An arginine projects from a helix at one edge of this site on the target, holo-[acyl-carrier-protein] synthase. Nearby lie a short strand, a cluster of aromatic side chains and a glycine-rich loop. All the structures and binding effects described here came from computation rather than measurement.

Target sequence: MIIGVGCDIVKISRISDLLKEYGMSFKKKIFTEDEINLGERLDELLQASYYAKRFAAKEAFSKALGTGIGNGLGFLDIEVINNELGAPKINCQKLGNKLAHLSLSDEREFAIAYVIVEKNGYR

Starting binder: QFEELVAELEAYMLENGASEDDYREQMARAASYRNLIQRLEADEDGTDEDIAIMTAIFRPRKADFIDVFEARQRAARGGHR

Structure prediction before any mutation:
């Protein structure tokens, strides 16, 4: 049973500006150590899009849960990981037994994330 | 300050005839960021820089909405008859 859906769109240049102004301080407040490690390996031109997509994913996830960021759910509670096929997934302990499905895309100026949260199937 | 940004966004939407859906979405997002900032203020490990970063993240979100909203308004006028 689907219990929530969330979507978020982020202008990539705004993330680029935050990266330029705050650097690692911004990254550490929003992204996990593993997310930063992967992002820092990317060419500088690609980093803004990478971080923008993950930022959008965390916002979309909080909307799908219905709480928003900050009501018992912080940015660092949410981690975007990739499975063996490279597909993005959400790792979050506060999800419990629920399942989250994530899709990410970017085009020119914008990054978008789409999240569906559902209850685990009944056997 | 964060609350000044929220007041500016709300005034902008009211003055420019934003839809009810836009208004609700933007105010819900503002409420989320307010909760984040309040938790940082209550956390003894929260720093002034942490609060400034969360406020700075909200500022570009406000700007993105305004850019998209104005682009929609220009497209609507460009269809002049």
């Amino acid at each position: 049973m689907i219990i929530g859906v969330g979507c978020d769109i982020v202008k990539i240049s705004r993330i680029s500006d935050l990266l330029k102004e705050y650097g690692m301080s911004f990254k550490k407040k929003i992204f996990t150590e593993d997310e930063i490690n992967l992002g820092e390996r990317l060419d500088e031109l690609l980093q803004a899009s990478y971080y923008a997509k993950r930022f959008a994913a965390k916002e979309a996830f909080s909307k799908a849960l219905g709480t928003g960021i900050g009501n018992g759910l912080g940015f660092l509670d949410i981690e975007v990981i990739n499975n063996e096929l490279g597909a993005p997934k959400i790792n979050c302990q506060k999800l419990g037994n629920k399942l989250a499905h994530l899709s990410l895309s970017d085009e020119r100026e914008f990054a978008i994330a789409y999240v569906i949260v559902e209850k685990n199937g009944y056997r | 300050q964060f609350e000044e940004l929220v007041a500016e966004l709300e005034a902008y939407m009211l003055e420019n005839g934003a839809s009810e859906d836009d208004y609700r979405e933007q105010m819900a997002r503002a409420a989320s960021y307010r909760n984040l900032i309040q938790r940082l203020e209550a956390d003894e490990d929260g720093t002034d820089e942490d609060i400034a970063i969360m406020t700075a993240i909200f500022r570009p979100r406000k700007a993105d909405f305004i850019d998209v909203f104005e682009a929609r308004q220009r497209a609507a006028r460009g269809g002049h008859r």

The binder met the target with two helices. Its second helix lay against the target loop around Ile69 and Gly70, while its third ran from target Tyr22 and Phe26 towards Lys11 and Arg14. Each trial altered the parent sequence, meaning the best design at that point, and was compared with it.

Trial 1, A63G in the third helix, scored about level with the parent sequence and was not kept. The alanine had only grazed target Arg14, and glycine made no lasting contact, so the methyl group apparently contributed little.

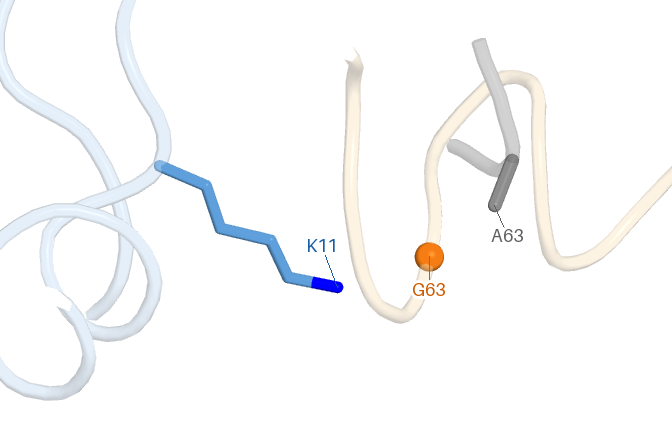
A63G near target Lys11, with the old binder laid onto the new pose; close-ups show the old side chain in gray, the new in orange and target residues in blue. Each close-up shows one of several predicted models, with close polar atoms joined by dashes; a bond that most other predictions lack is treated as absent in the text.

Trial 2 combined L36Q and I57F, and predicted affinity decreased. Binder Leu36 had rested against target Ile69, Gly70 and Phe75, and binder Ile57 against target Phe26, Ile30 and Phe55. The variant could not be placed reliably, so its contacts are unknown. Either a polar amide or a bulky ring might have disturbed this nonpolar packing.

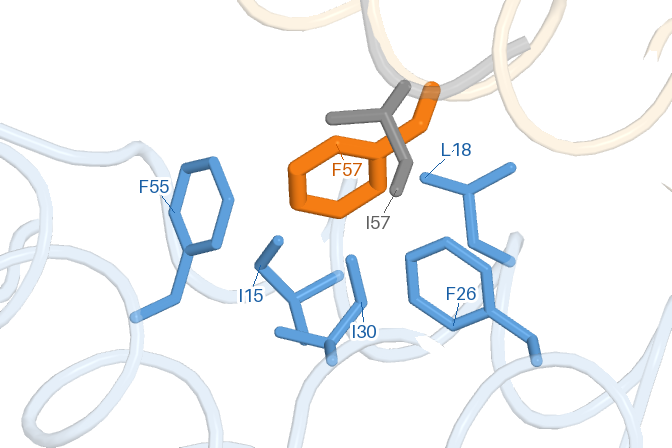
I57F with target Ile15, Leu18, Phe26, Ile30 and Phe55.

In trial 3, P60S scored far above the parent sequence and replaced it. Proline had leaned on target Arg14 and Leu18, whereas serine merely brushed Arg14, so added contact cannot explain the gain. The likelier cause lay in the binder's backbone: proline lacks the amide hydrogen needed for helical hydrogen bonding, and removing it may have relaxed the third helix.

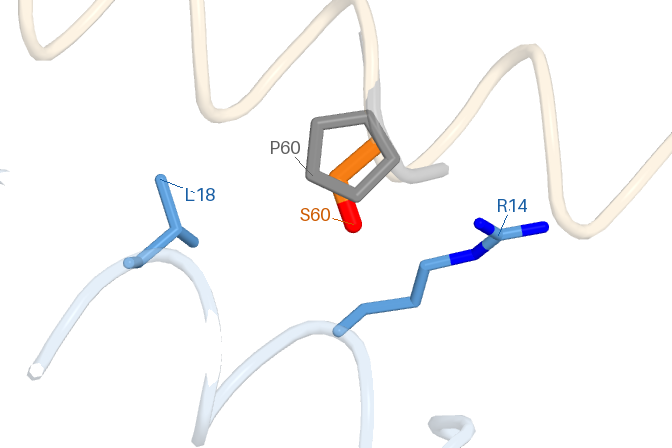
P60S beside target Arg14 and Leu18.

With R39Q and R61K in trial 4, predicted affinity increased, and both were carried forward. Binder Arg39, in the second helix, had no stable contact in the parent sequence, while glutamine hydrogen-bonded to the backbone of target Gly70. At binder position 61, lysine preserved arginine's salt bridge to target Asp8 and its packing against Phe55. The added hydrogen bond is a plausible contributor, but the substitutions were not tested separately.

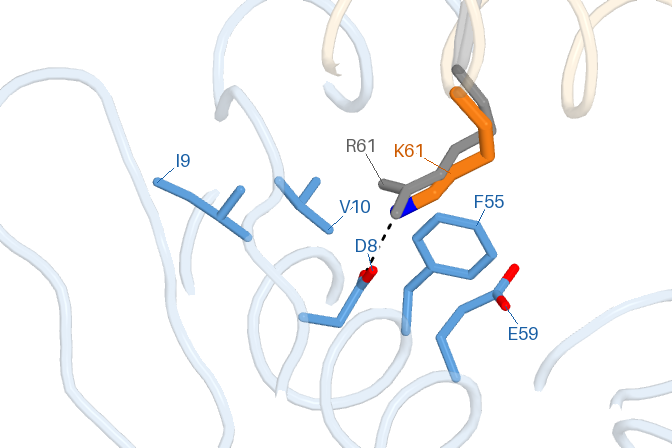
R61K with target Asp8, Ile9, Val10, Phe55 and Glu59.

Trial 5 introduced D67Y, which scored below the parent sequence. This third-helix aspartate had formed salt bridges with target Lys11 and Arg14, and tyrosine lay against target Phe110 instead. Aromatic packing seemingly did not repay the loss of a negative charge beside these basic residues.

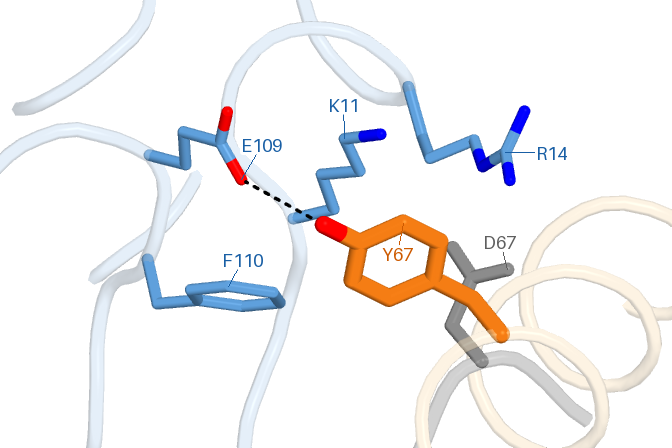
D67Y with target Lys11, Arg14, Glu109 and Phe110.

E41R, in trial 6, left predicted affinity essentially unchanged, and the parent sequence stood. Neither glutamate nor arginine engaged the target from this second-helix position, which probably explains why a charge reversal mattered so little.

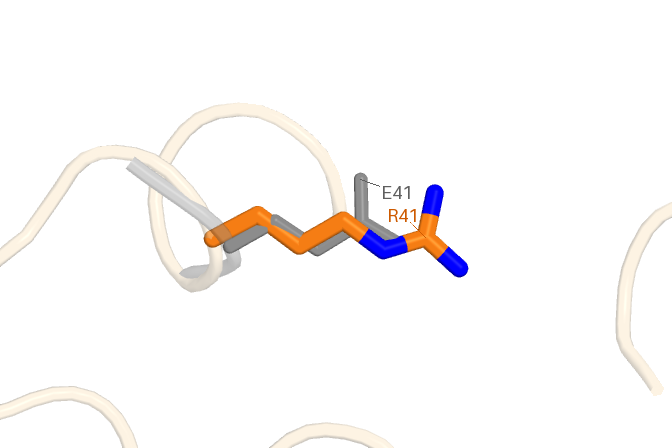
E41R, with no target residue near enough to be drawn.

Trial 7 paired L40Q with A63D and scored below the parent sequence. Binder Leu40 had scarcely reached target Lys29, and glutamine made a hydrogen bond to it. Aspartate at binder position 63 lay against target Arg14 as alanine had, without forming a salt bridge. These contacts do not account for the decline.

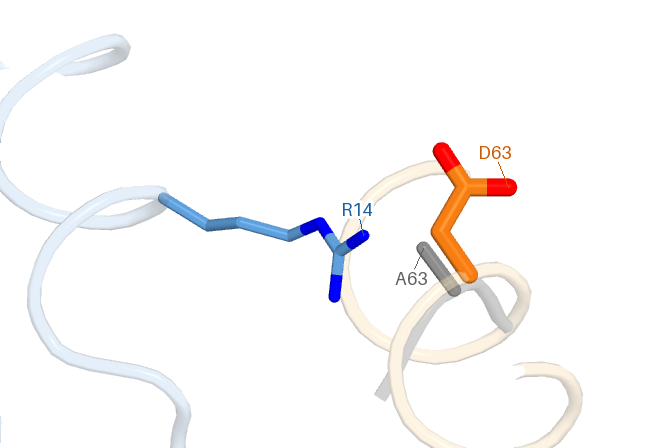
A63D next to target Arg14.

In trial 8, R29Y with D64L decreased predicted affinity. Binder Arg29 had formed a salt bridge with target Asp8 while sitting near the like-charged Lys63; tyrosine instead touched and hydrogen-bonded to target Glu59. Binder Asp64 had nestled against target Val10 and Lys11, hydrogen-bonded to the Lys11 backbone and paired with Arg14. Leucine exchanged all this for contact with target Ile9. The lost polar interactions at either position could have been responsible.

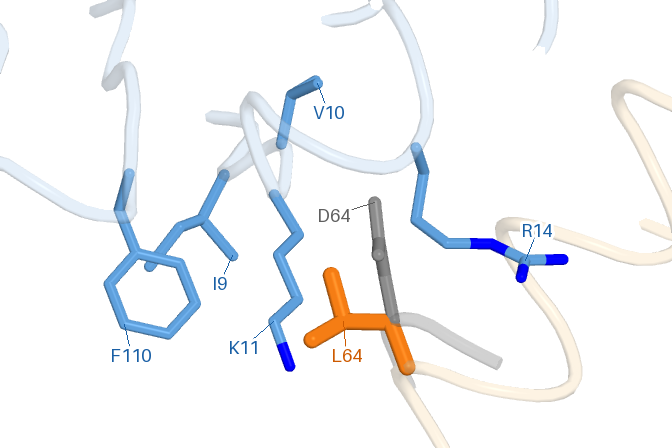
D64L with target Ile9, Val10, Lys11, Arg14 and Phe110.

Trial 9, the reversion S60P, scored far below the parent sequence. Both residues lay against target Arg14, but elsewhere binder Arg29 switched from target Asp8 to Glu59, and binder Lys61 left target Phe55. Together with trial 3, this suggests that proline affected how the helix was seated, beyond anything its own ring touched.

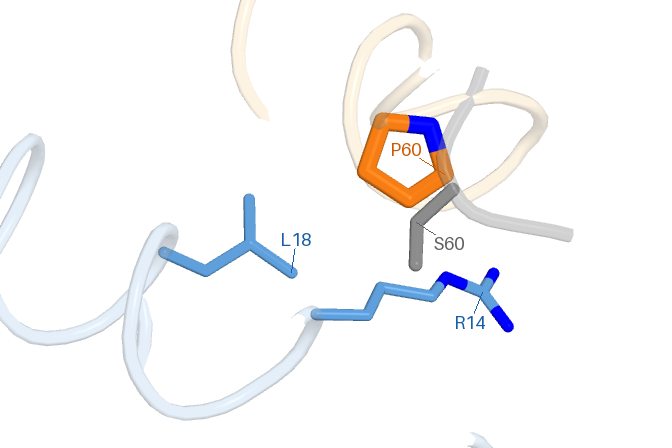
S60P beside target Arg14 and Leu18.

A63E and D64N came together in trial 10, and predicted affinity decreased sharply. Glutamate added a salt bridge to target Arg14, which alanine had only touched. Asparagine hydrogen-bonded to the backbone of target Ile9 and Lys11, but lost aspartate's packing and its salt bridge to Arg14. Binder Ser32 and Leu36 also lost some packing. A charge moved one residue along may be a poor replacement, since it leaves the helix in a different direction.

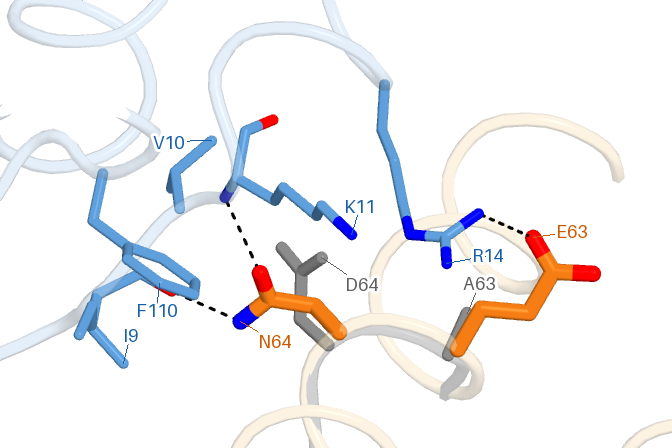
D64N and A63E with target Ile9, Val10, Lys11, Arg14 and Phe110.

Trial 11 made the single substitution L36S and scored far below the parent sequence. Leucine had covered target Ile69, Gly70 and Phe75, whereas serine only skimmed the first two. Binder Gln39 also lost its hydrogen bond to target Gly70. A sizeable nonpolar side chain here appears to hold the second helix against the target loop.

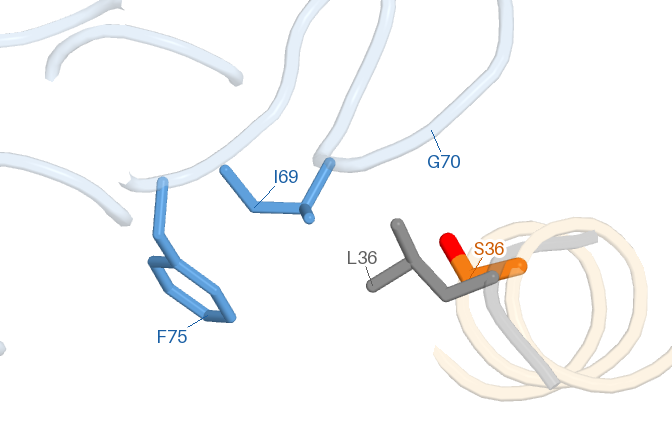
L36S facing target Ile69, Gly70 and Phe75.

Trial 12, G46A with A63G, scored above the parent sequence and took its place. Binder position 46, in a loop, made no persistent target contact as either residue. At binder position 63, alanine's packing against target Arg14 gave way to a hydrogen bond from the glycine backbone. That bond may have helped, or alanine may have stiffened the loop. A63G alone had been neutral in trial 1, but on a different background, so the credit cannot be assigned.

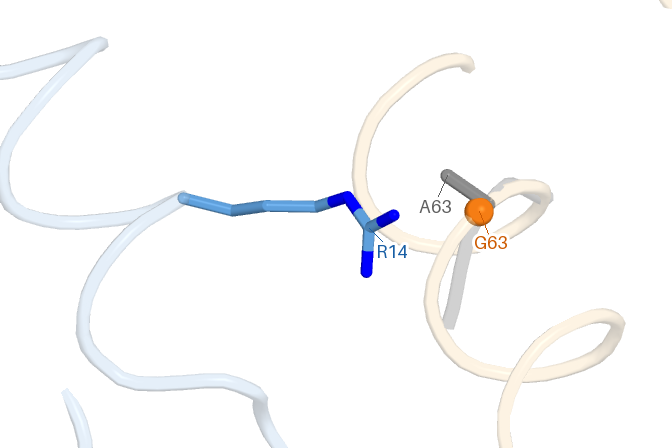
A63G next to target Arg14.

With I53K and V68I in trial 13, predicted affinity decreased steeply. Binder Ile53, in the third helix, had fitted among target Tyr22, Ser25, Phe26 and Lys29. Lysine kept the first two and hydrogen-bonded to Ser25, but lost Phe26 and Lys29. Isoleucine at binder position 68 retained valine's contact with target Ile9 and added Phe110. The likelier culprit was a charge placed in a partly aromatic patch, though it was not tested alone.

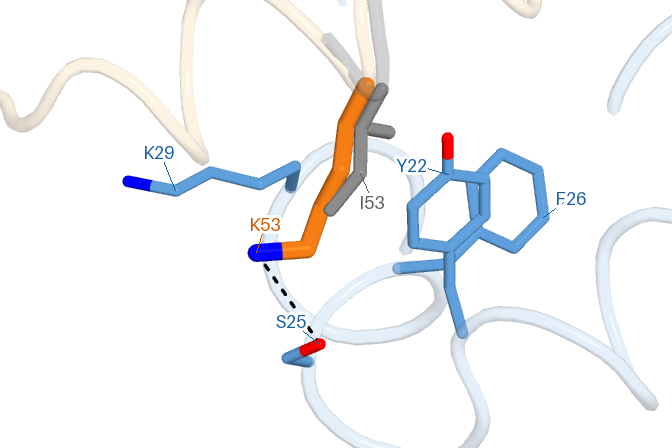
I53K with target Tyr22, Ser25, Phe26 and Lys29.

Trial 14 combined L36I and I53R, scoring far below the parent sequence. Isoleucine kept leucine's contacts with target Ile69 and Gly70 but missed Phe75, perhaps because it branches closer to the backbone. Arginine retained the packing partners of binder Ile53, yet brought a positive charge close to target Lys29. Poorer fit, repulsion or both could explain the result.

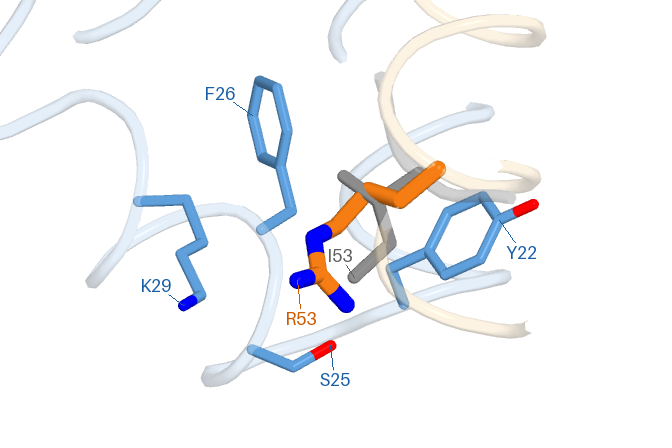
I53R among target Tyr22, Ser25, Phe26 and Lys29.

In trial 15, R29I with I53M scored about the same as the parent sequence and was not adopted. Isoleucine gave up binder Arg29's salt bridge to target Asp8, but also removed a like charge near target Lys63, which it hardly touched. Methionine reached the same target residues as binder Ile53, suggesting that this patch tolerates another nonpolar shape, although opposing effects could have cancelled.

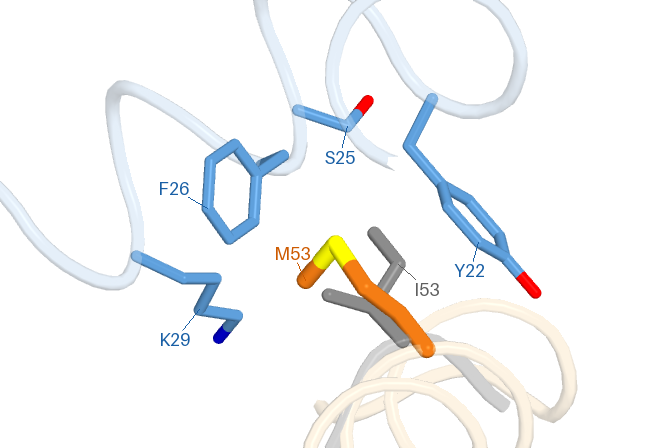
I53M with target Tyr22, Ser25, Phe26 and Lys29.

Trial 16 brought D50Q and D64M, and a large decrease in predicted affinity. Glutamine lay against target Lys29 much as binder Asp50 had. Methionine touched target Ile9, Lys11 and Phe110, but supplied neither binder Asp64's hydrogen bond to the target backbone nor its salt bridge to Arg14. Those losses seem the more probable cause.

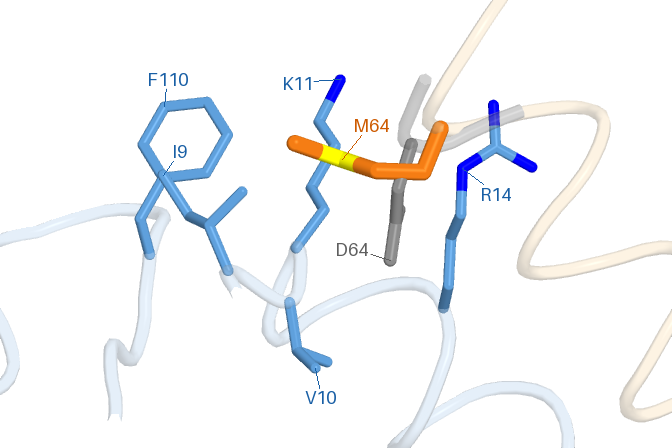
D64M with target Ile9, Val10, Lys11, Arg14 and Phe110.

D64R, alone in trial 17, scored far below the parent sequence. Arginine lost all of aspartate's interactions and settled against target Phe110, while binder Glu25 and Arg29 lost their salt bridges to the target. This isolated binder position 64 as important. Repulsion from target Lys11 and Arg14 may have contributed, but designs with neutral replacements also fell, so the missing carboxylate is the simplest shared explanation.

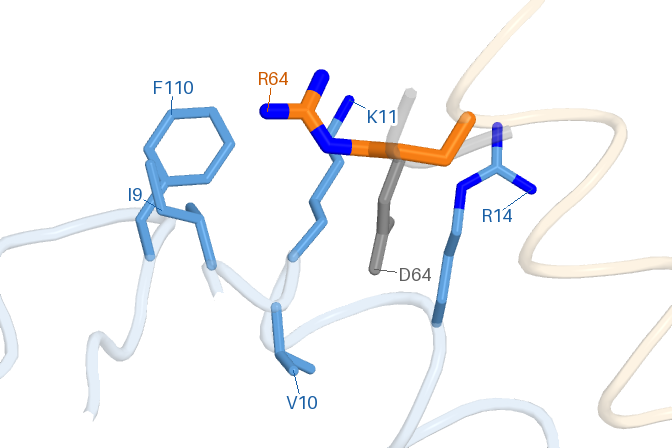
D64R near target Ile9, Val10, Lys11, Arg14 and Phe110.

In trial 18, L40E and I53D greatly decreased predicted affinity. Glutamate lost leucine's marginal contact with target Lys29. Aspartate hydrogen-bonded to target Ser25 and still touched Lys29, but abandoned isoleucine's packing against Tyr22 and Phe26. Designs with either charge at binder position 53 had now fared poorly, which points to a preference for nonpolar surface there.

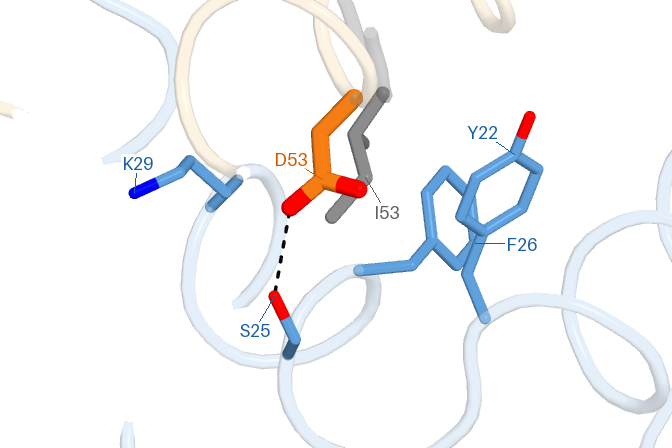
I53D with target Tyr22, Ser25, Phe26 and Lys29.

The best design overall came from trial 12. It carried R39Q, G46A, P60S, R61K and A63G, scored far above the starting binder and had a confidently predicted interface.

Final binder: QFEELVAELEAYMLENGASEDDYREQMARAASYRNLIQQLEADEDATDEDIAIMTAIFRSKKGDFIDVFEARQRAARGGHR

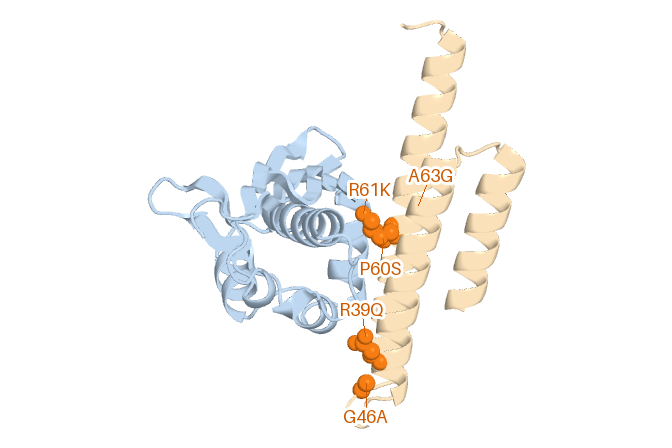
The whole final complex, with the target in pale blue, the binder in pale orange and side chains that differ from the start as orange spheres.

For this target, the predictions favor a binder with a nonpolar center and well-placed charges beside it. Binder position 36 prefers leucine against target Ile69, Gly70 and Phe75. Binder position 53 suits isoleucine, or perhaps methionine, against target Tyr22 and Phe26. Binder Ile57 covers target Phe26, Ile30 and Phe55, though its importance was never isolated. On the polar side, the predictions favor aspartates at binder positions 64 and 67, facing target Lys11 and Arg14, with Asp64 also bonding to the strand backbone. Binder Gln39, reaching target Gly70, and binder Lys61, pairing with target Asp8, were favored together, as were binder Ala46 and Gly63.

The changes predicted most clearly to weaken binding are proline in place of serine at binder position 60, a small polar residue at 36, and loss of the acid at 64 or 67, even in exchange for new nonpolar contact. A charge at binder position 53 also looks best avoided, although that evidence came entirely from paired substitutions.